# Substitutions in a minibinder against bacterial dihydrofolate reductase

The target is a bacterial dihydrofolate reductase: MELAIVVAAALNNVIGREGTMPWHLSTDLKRFKALTMGCPVIMGRKTFESIGKPLPGRLNIVVTRDFDWEAEGVIRVSSLEAALELATANIKAAERDAADTDEEPPELDICVIGGGQIYGQALALADVVHMTRVLAEIEGDTVFPPLDSDTWELVSSEDVHAGPRDSHQTRYEVWARRKP

The starting binder is: HLSLPQAERMYIREIGSEVAGVQRKGARIVAASGGSDEGKREAEELLRKGYRALNKKYKSKMRKVMEELAKLQ

Modelled complex:
Amino acid sequence: MELAIVVAAALNNVIGREGTMPWHLSTDLKRFKALTMGCPVIMGRKTFESIGKPLPGRLNIVVTRDFDWEAEGVIRVSSLEAALELATANIKAAERDAADTDEEPPELDICVIGGGQIYGQALALADVVHMTRVLAEIEGDTVFPPLDSDTWELVSSEDVHAGPRDSHQTRYEVWARRKP
Amino acid sequence: HLSLPQAERMYIREIGSEVAGVQRKGARIVAASGGSDEGKREAEELLRKGYRALNKKYKSKMRKVMEELAKLQ
Repeated sequence: MELAIVVAAALNNVIGREGTMPWHLSTDLKRFKALTMGCPVIMGRKTFESIGKPLPGRLNIVVTRDFDWEAEGVIRVSSLEAALELATANIKAAERDAADTDEEPPELDICVIGGGQIYGQALALADVVHMTRVLAEIEGDTVFPPLDSDTWELVSSEDVHAGPRDSHQTRYEVWARRKP
Repeated sequence: HLSLPQAERMYIREIGSEVAGVQRKGARIVAASGGSDEGKREAEELLRKGYRALNKKYKSKMRKVMEELAKLQ
């Protein structure tokens, strides 16, 4: 079980503008689905509202301090720490269920999928960052923190050709936290 | 008395196990249907109802903790 950040960011580290993403990357959605399917996904309220509905096949955990906020198909918690506790308990319960049936336990991670405030908090704890780098400088008001090379190692990089429904070319980068 | 963050962590551990139980019930419905679209739709409805109930239970417990903490001031 690892804590993974899944993020798309421009060359200037912009991830959003006025609560939305200033691009569309249809090619990236297949990878996003493959990385997150079956896993708990953690997001802030604004990110959930931008998506508009719960992501199918995944435990959707929404972080907000507004106790009266609710949405169908999600679990609301008040902090990232609570979200991590919930996700961990959920994965451990799935592992116990597999052990009781002598089935191979699922290899599940905890995925953080935004937004900027949640990414900033999660980066201190994450084991891996799955970065879709949008190969443009894009104007926006929300940024992803720069990955410090003393803390993070680029372990793979792949240029991705823009498909017909992609607004930009991208590069898929995997960053791993350096071991002390 | 527990702090608000400590109380949340305790209830979240219970809720996380209960979420897994709801997910298991949904998976049984899909399996019993042979993976049909109707079975998947039924499982989604069960998940929505189960998550709604767990959210309500969690909110109720946290409100009680907040009320108890307010009495200590």

All structures and outcomes here come from computed predictions of the interface, not from measurements.

## 1. Y58L

Binder Y58, on helix 2, only grazes target R76 and S78. With leucine there, the design is a better predicted binder and becomes the parent.

L58 itself just brushes R76. The gains appear on helix 1, where binder R9 forms a salt bridge with target E81 and binder I12 reaches target V77. Removing the bulky ring may let the neighboring helix settle closer.

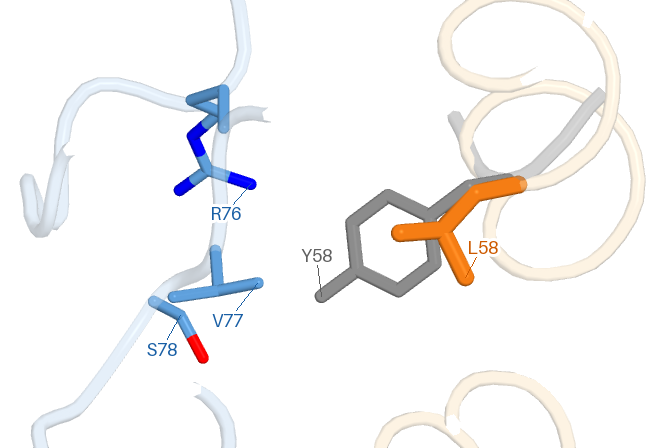
Y58L beside target R76, V77 and S78, with the old side chain gray, the new one orange and target residues blue. Dashes in these pictures mark polar contacts in a single prediction; the text counts only contacts that most of the models share.

## 2. R48Q

On helix 2, binder R48 lies against target loop residue E72 and pairs with its carboxylate. The glutamine variant is predicted to bind more weakly, so R48 stays.

Q48 hydrogen-bonds to the backbone of target G73, but a neutral amide is probably a poor exchange for the salt bridge. Binder I12 and V19 also lose hydrophobic contacts with target V77 and I75, respectively.

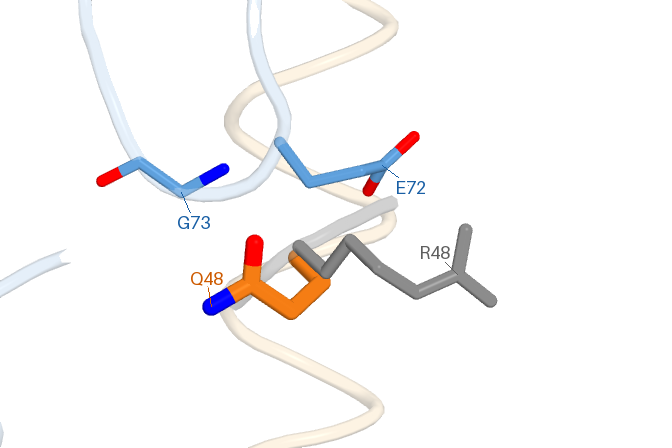
R48Q with target E72 and G73.

## 3. R9E/K59D

Binder R9 forms a salt bridge with target E81, while binder K59, on helix 2, rests against target F67. Reversing both charges is expected to reduce affinity, and the parent stands.

E9 touches target E81 and A82, putting two carboxylates close together. D59 finds a salt bridge with target R76 but leaves F67, as does binder R63. Charge repulsion and poorer coverage of the ring are both plausible costs, and this step cannot separate them.

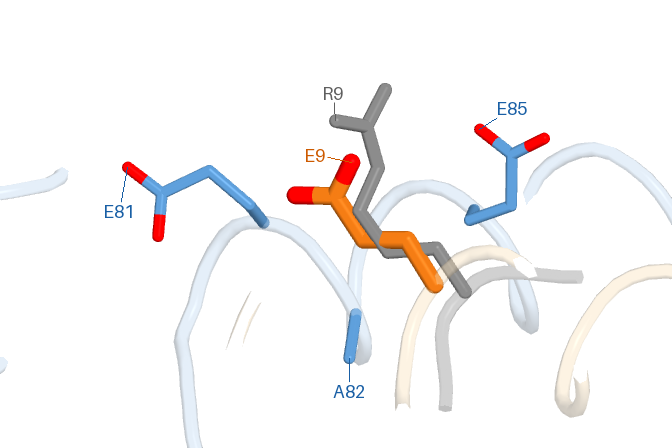
R9E with target E81, A82 and E85.

## 4. L54H/N55S

These neighbors sit on binder helix 2. L54 skims target I75, while N55 lies against it and hydrogen-bonds to the backbone of target V74 and R76. By the model, the double variant is far less likely to bind, and it is dropped.

H54 remains marginal. S55 still touches I75 but makes neither hydrogen bond, perhaps because serine is too short to reach the strand's backbone. Binder V19 and Y51 also come away from I75. Either substitution could contribute, since a polar histidine might disturb the binder's own packing.

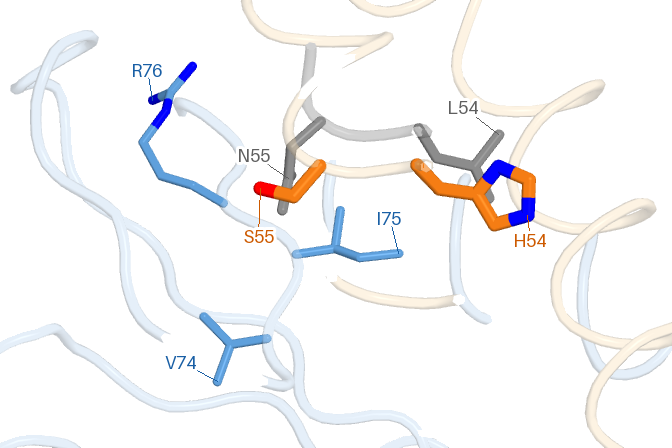
L54H/N55S beside target V74, I75 and R76.

## 5. A20W/R24Y

On helix 1, binder A20 sits against target A93, and binder R24 forms a salt bridge with target D97. The pair is predicted to destabilize the complex severely and is not kept.

The model cannot place this variant reliably, so there are no new contacts to interpret. Tryptophan may not fit where a methyl group did, and tyrosine cannot supply the charge that complemented D97.

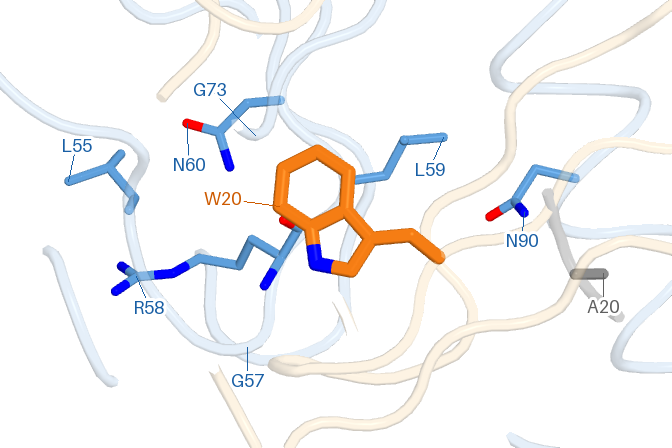
A20W, with the variant superimposed on the parent's pose and target residues including R58, L59, G73 and N90.

## 6. Y51W

Binder Y51, on helix 2, lies across target L59, G73 and I75. Tryptophan makes a poorer predicted binder, so tyrosine remains.

W51 keeps L59 and G73 but loses I75, which also slips away from binder V19. The larger indole seems to fit this hydrophobic patch less well, despite offering more surface.

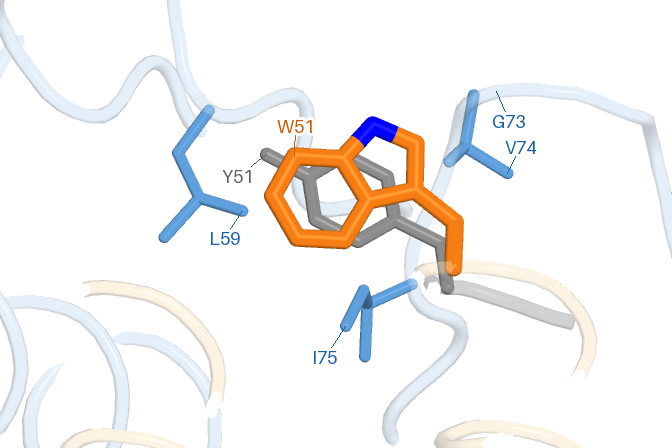
Y51W with target L59, G73, V74 and I75.

## 7. S17I/N55Q

Binder S17, on helix 1, makes only glancing contact with target A89, A93 and R96. Binder N55 touches target I75 and bonds to the backbone on either side. Together the substitutions are expected to enhance affinity, and both pass into the parent.

I17 settles against target A93, binder I15 gains target I75 and L86, and the backbone of binder G16 hydrogen-bonds to target N90. Q55 loses the backbone bonds, and binder V19 and Y51 give up some packing. Better hydrophobic contact along helix 1 may outweigh those losses, although neither substitution is tested alone.

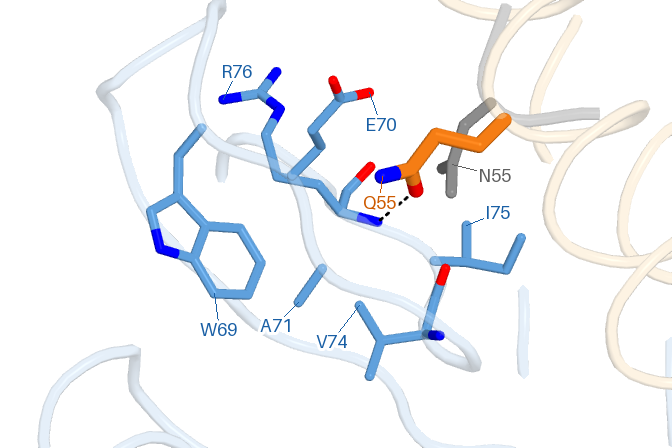
N55Q among target W69, E70, A71, V74, I75 and R76.

## 8. R52T

Binder R52, on helix 2, pairs with target E72 in the starting design but has no consistent partner in the present parent. With threonine, the design is predicted to bind more tightly, and R52T is carried forward.

T52 nestles against E72 and hydrogen-bonds to the backbone of target G73. Binder Y51 regains target L59, though some helix 1 contacts are lost. A short hydroxyl-bearing side chain probably suits this close approach to the loop better than a long, mobile arginine.

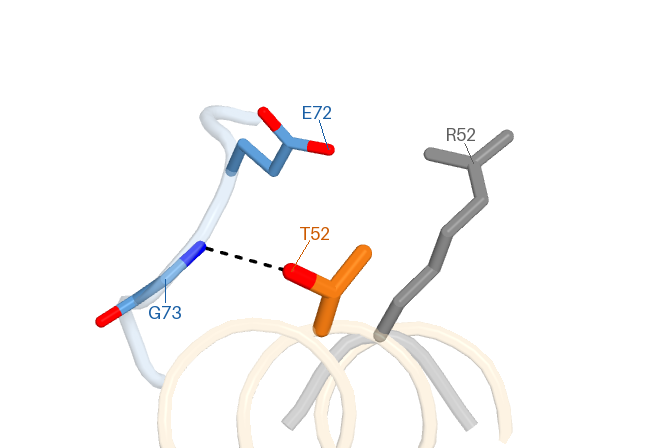
R52T beside target E72 and G73.

## 9. G26A

Binder G26 lies in helix 1 and has no persistent contact with the target. Predicted binding is essentially unchanged with alanine, and the parent keeps glycine.

A26 does not engage the target either. Alanine generally favors a helix more than glycine does, but no benefit shows at this interface.

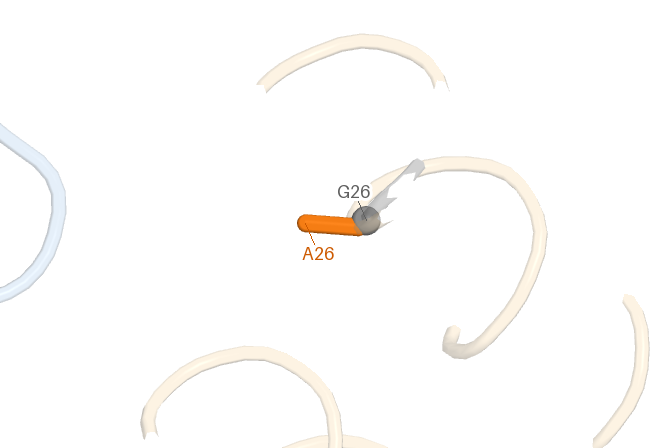
G26A, with no target residue near enough to be drawn.

## 10. I12A/Q55N

Binder I12, on helix 1, touches target V77, A82, E85 and L86. Binder Q55 now contacts target E70 and V74 and bonds to the backbone of A71 and V74. The substitutions are predicted to stabilize the complex, making this variant the parent.

A12 retains A82 and L86, while the restored N55 lies against target I75 and hydrogen-bonds to the R76 backbone. Binder E8, R13 and V19 gain target V77, A89 and N90, respectively. Shorter side chains may allow closer seating, but the credit belongs to the pair.

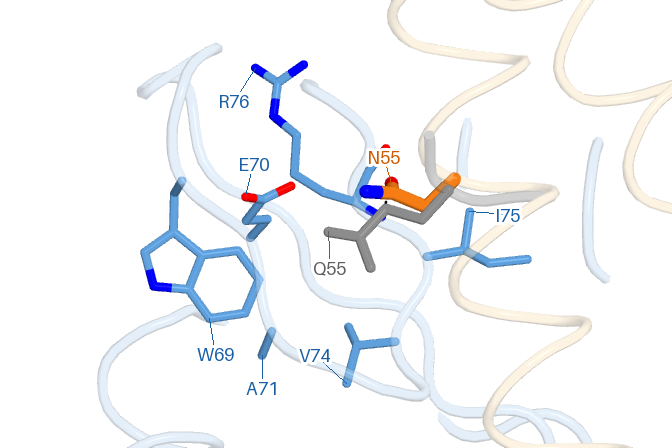
Q55N among target W69, E70, A71, V74, I75 and R76.

## 11. R9F/Q23K

On helix 1, binder R9 now leans on target E85, and binder Q23 hydrogen-bonds to target N90. This variant is a much poorer predicted binder and is set aside.

Its position on the target is too uncertain for contacts to explain the result. Phenylalanine may be ill suited to the acidic surface, and lysine, unlike glutamine, has no side-chain hydrogen-bond acceptor.

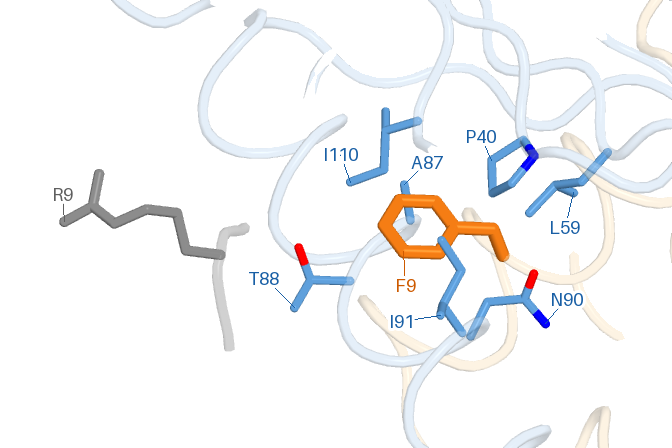
R9F, with the variant overlaid on the parent's pose and target residues including L59, A87, N90 and I91.

## 12. A12I/I15Y

Binder A12 touches target A82 and L86, and binder I15, a turn along helix 1, also meets L86. Enlarging both is expected to reduce affinity sharply, so neither change is kept.

I12 contacts target E85 and L86, but Y15 scarcely reaches L86. The salt bridge to E85 passes from binder R13 to R9, and binder V19 leaves target N90. Earlier parents accommodate I12, so the tyrosine, or crowding between the two, seems the likelier cause.

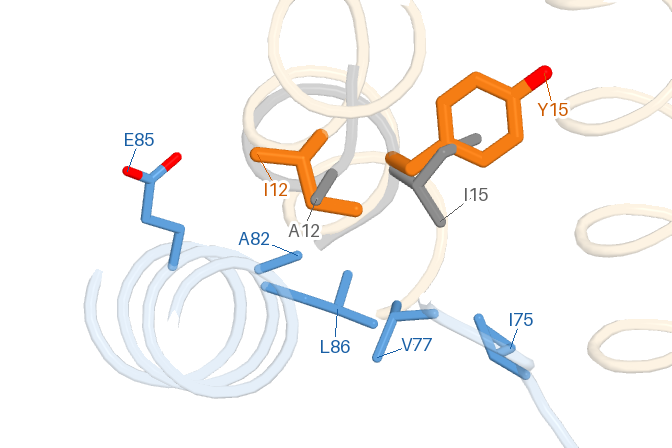
A12I/I15Y with target I75, V77, A82, E85 and L86.

## 13. R13I/G16Y

On helix 1, binder R13 pairs with target E85 and touches A89, while binder G16 sits just within reach of target L86, A89 and N90. The variant is predicted to bind far more weakly, leaving the parent in place.

I13 disengages, and the salt bridge is gone. Y16 spreads over E85, L86 and A89, but binder A12 and V19 lose contacts with that target helix. The ring may wedge the helices apart, though the lost charge could matter as much.

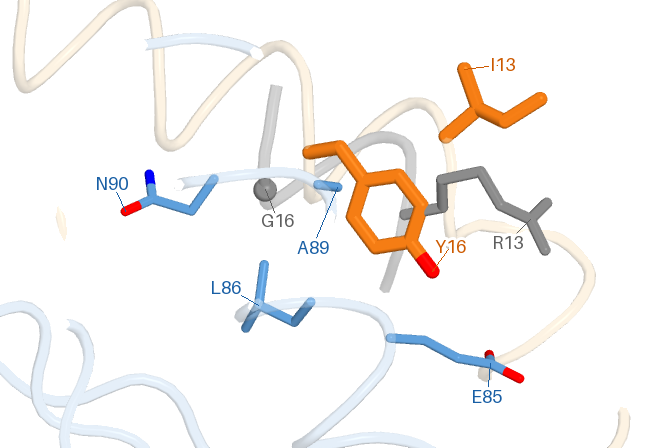
R13I/G16Y with target E85, L86, A89 and N90.

## 14. I17Y

In this parent, binder I17 only brushes target A89, N90 and A93. By the model, the tyrosine variant is about equally likely to bind, and I17 is retained.

Y17 lies against A89 and A93, while binder R13 loses A89 and binder R9 gains target E81. These exchanges may roughly cancel, at a position that appears to have room for a ring.

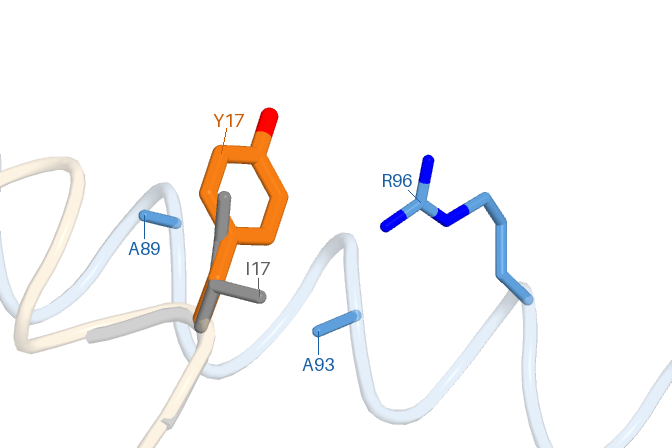
I17Y with target A89, A93 and R96.

## 15. R63M

Binder R63, on helix 2, rests on target F67. Methionine leaves the expected affinity about the same and is not adopted.

M63 also lies against F67, suggesting that this contact needs a long aliphatic segment more than a charge.

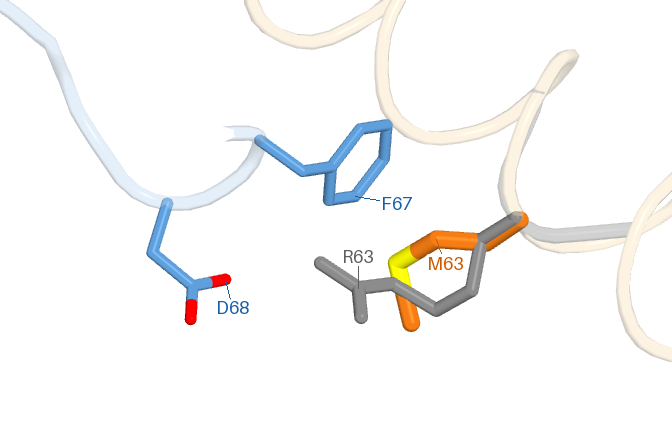
R63M beside target F67 and D68.

## The best design and what the target favors

The best design comes from step 10 and differs from the start by I12A/S17I/R52T/Y58L. It is a far better predicted binder than the start, with a confidently modelled interface.

Its sequence is: HLSLPQAERMYAREIGIEVAGVQRKGARIVAASGGSDEGKREAEELLRKGYTALNKKLKSKMRKVMEELAKLQ

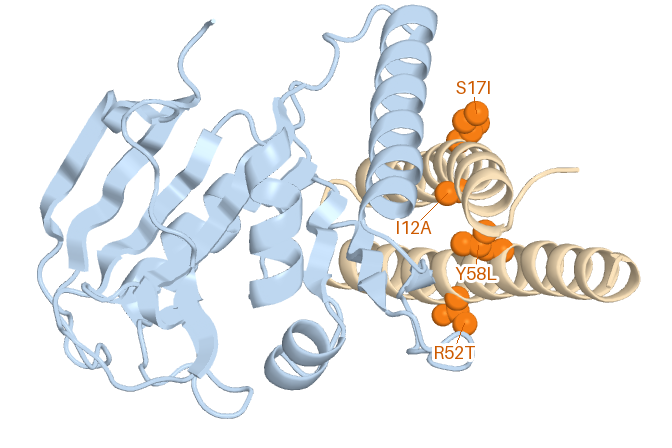
The final complex, with the target pale blue, the binder pale orange and side chains that differ from the start as orange spheres.

On binder helix 1, the predictions favor a compact face against the target helix: small residues at 12, 16 and 20, with aliphatic I15 and V19 meeting target L86 and L59. Polar contacts frame this face. Binder E8 and Q23 hydrogen-bond to target S78 and N90, and binder R13 and R24 pair with target E85 and D97. Position 17 accepts isoleucine or tyrosine.

On helix 2, they favor R48 opposite target E72, tyrosine at 51 over target L59, and leucine rather than tyrosine at 58. Short polar side chains, T52 and N55, bond to the target backbone, although position 55 is only ever changed alongside another. The long side chains of binder K59, M62, R63 and M66 cover target F67, and the charge at 63 appears dispensable.

The predictions disfavor glutamine at 48 and tryptophan at 51. On the less specific evidence of paired substitutions, they also argue against aromatic bulk at 15, 16 or 20, acidic residues at 9 and 59, L54H/N55S, R9F/Q23K, and giving up the salt bridges at 13 and 24.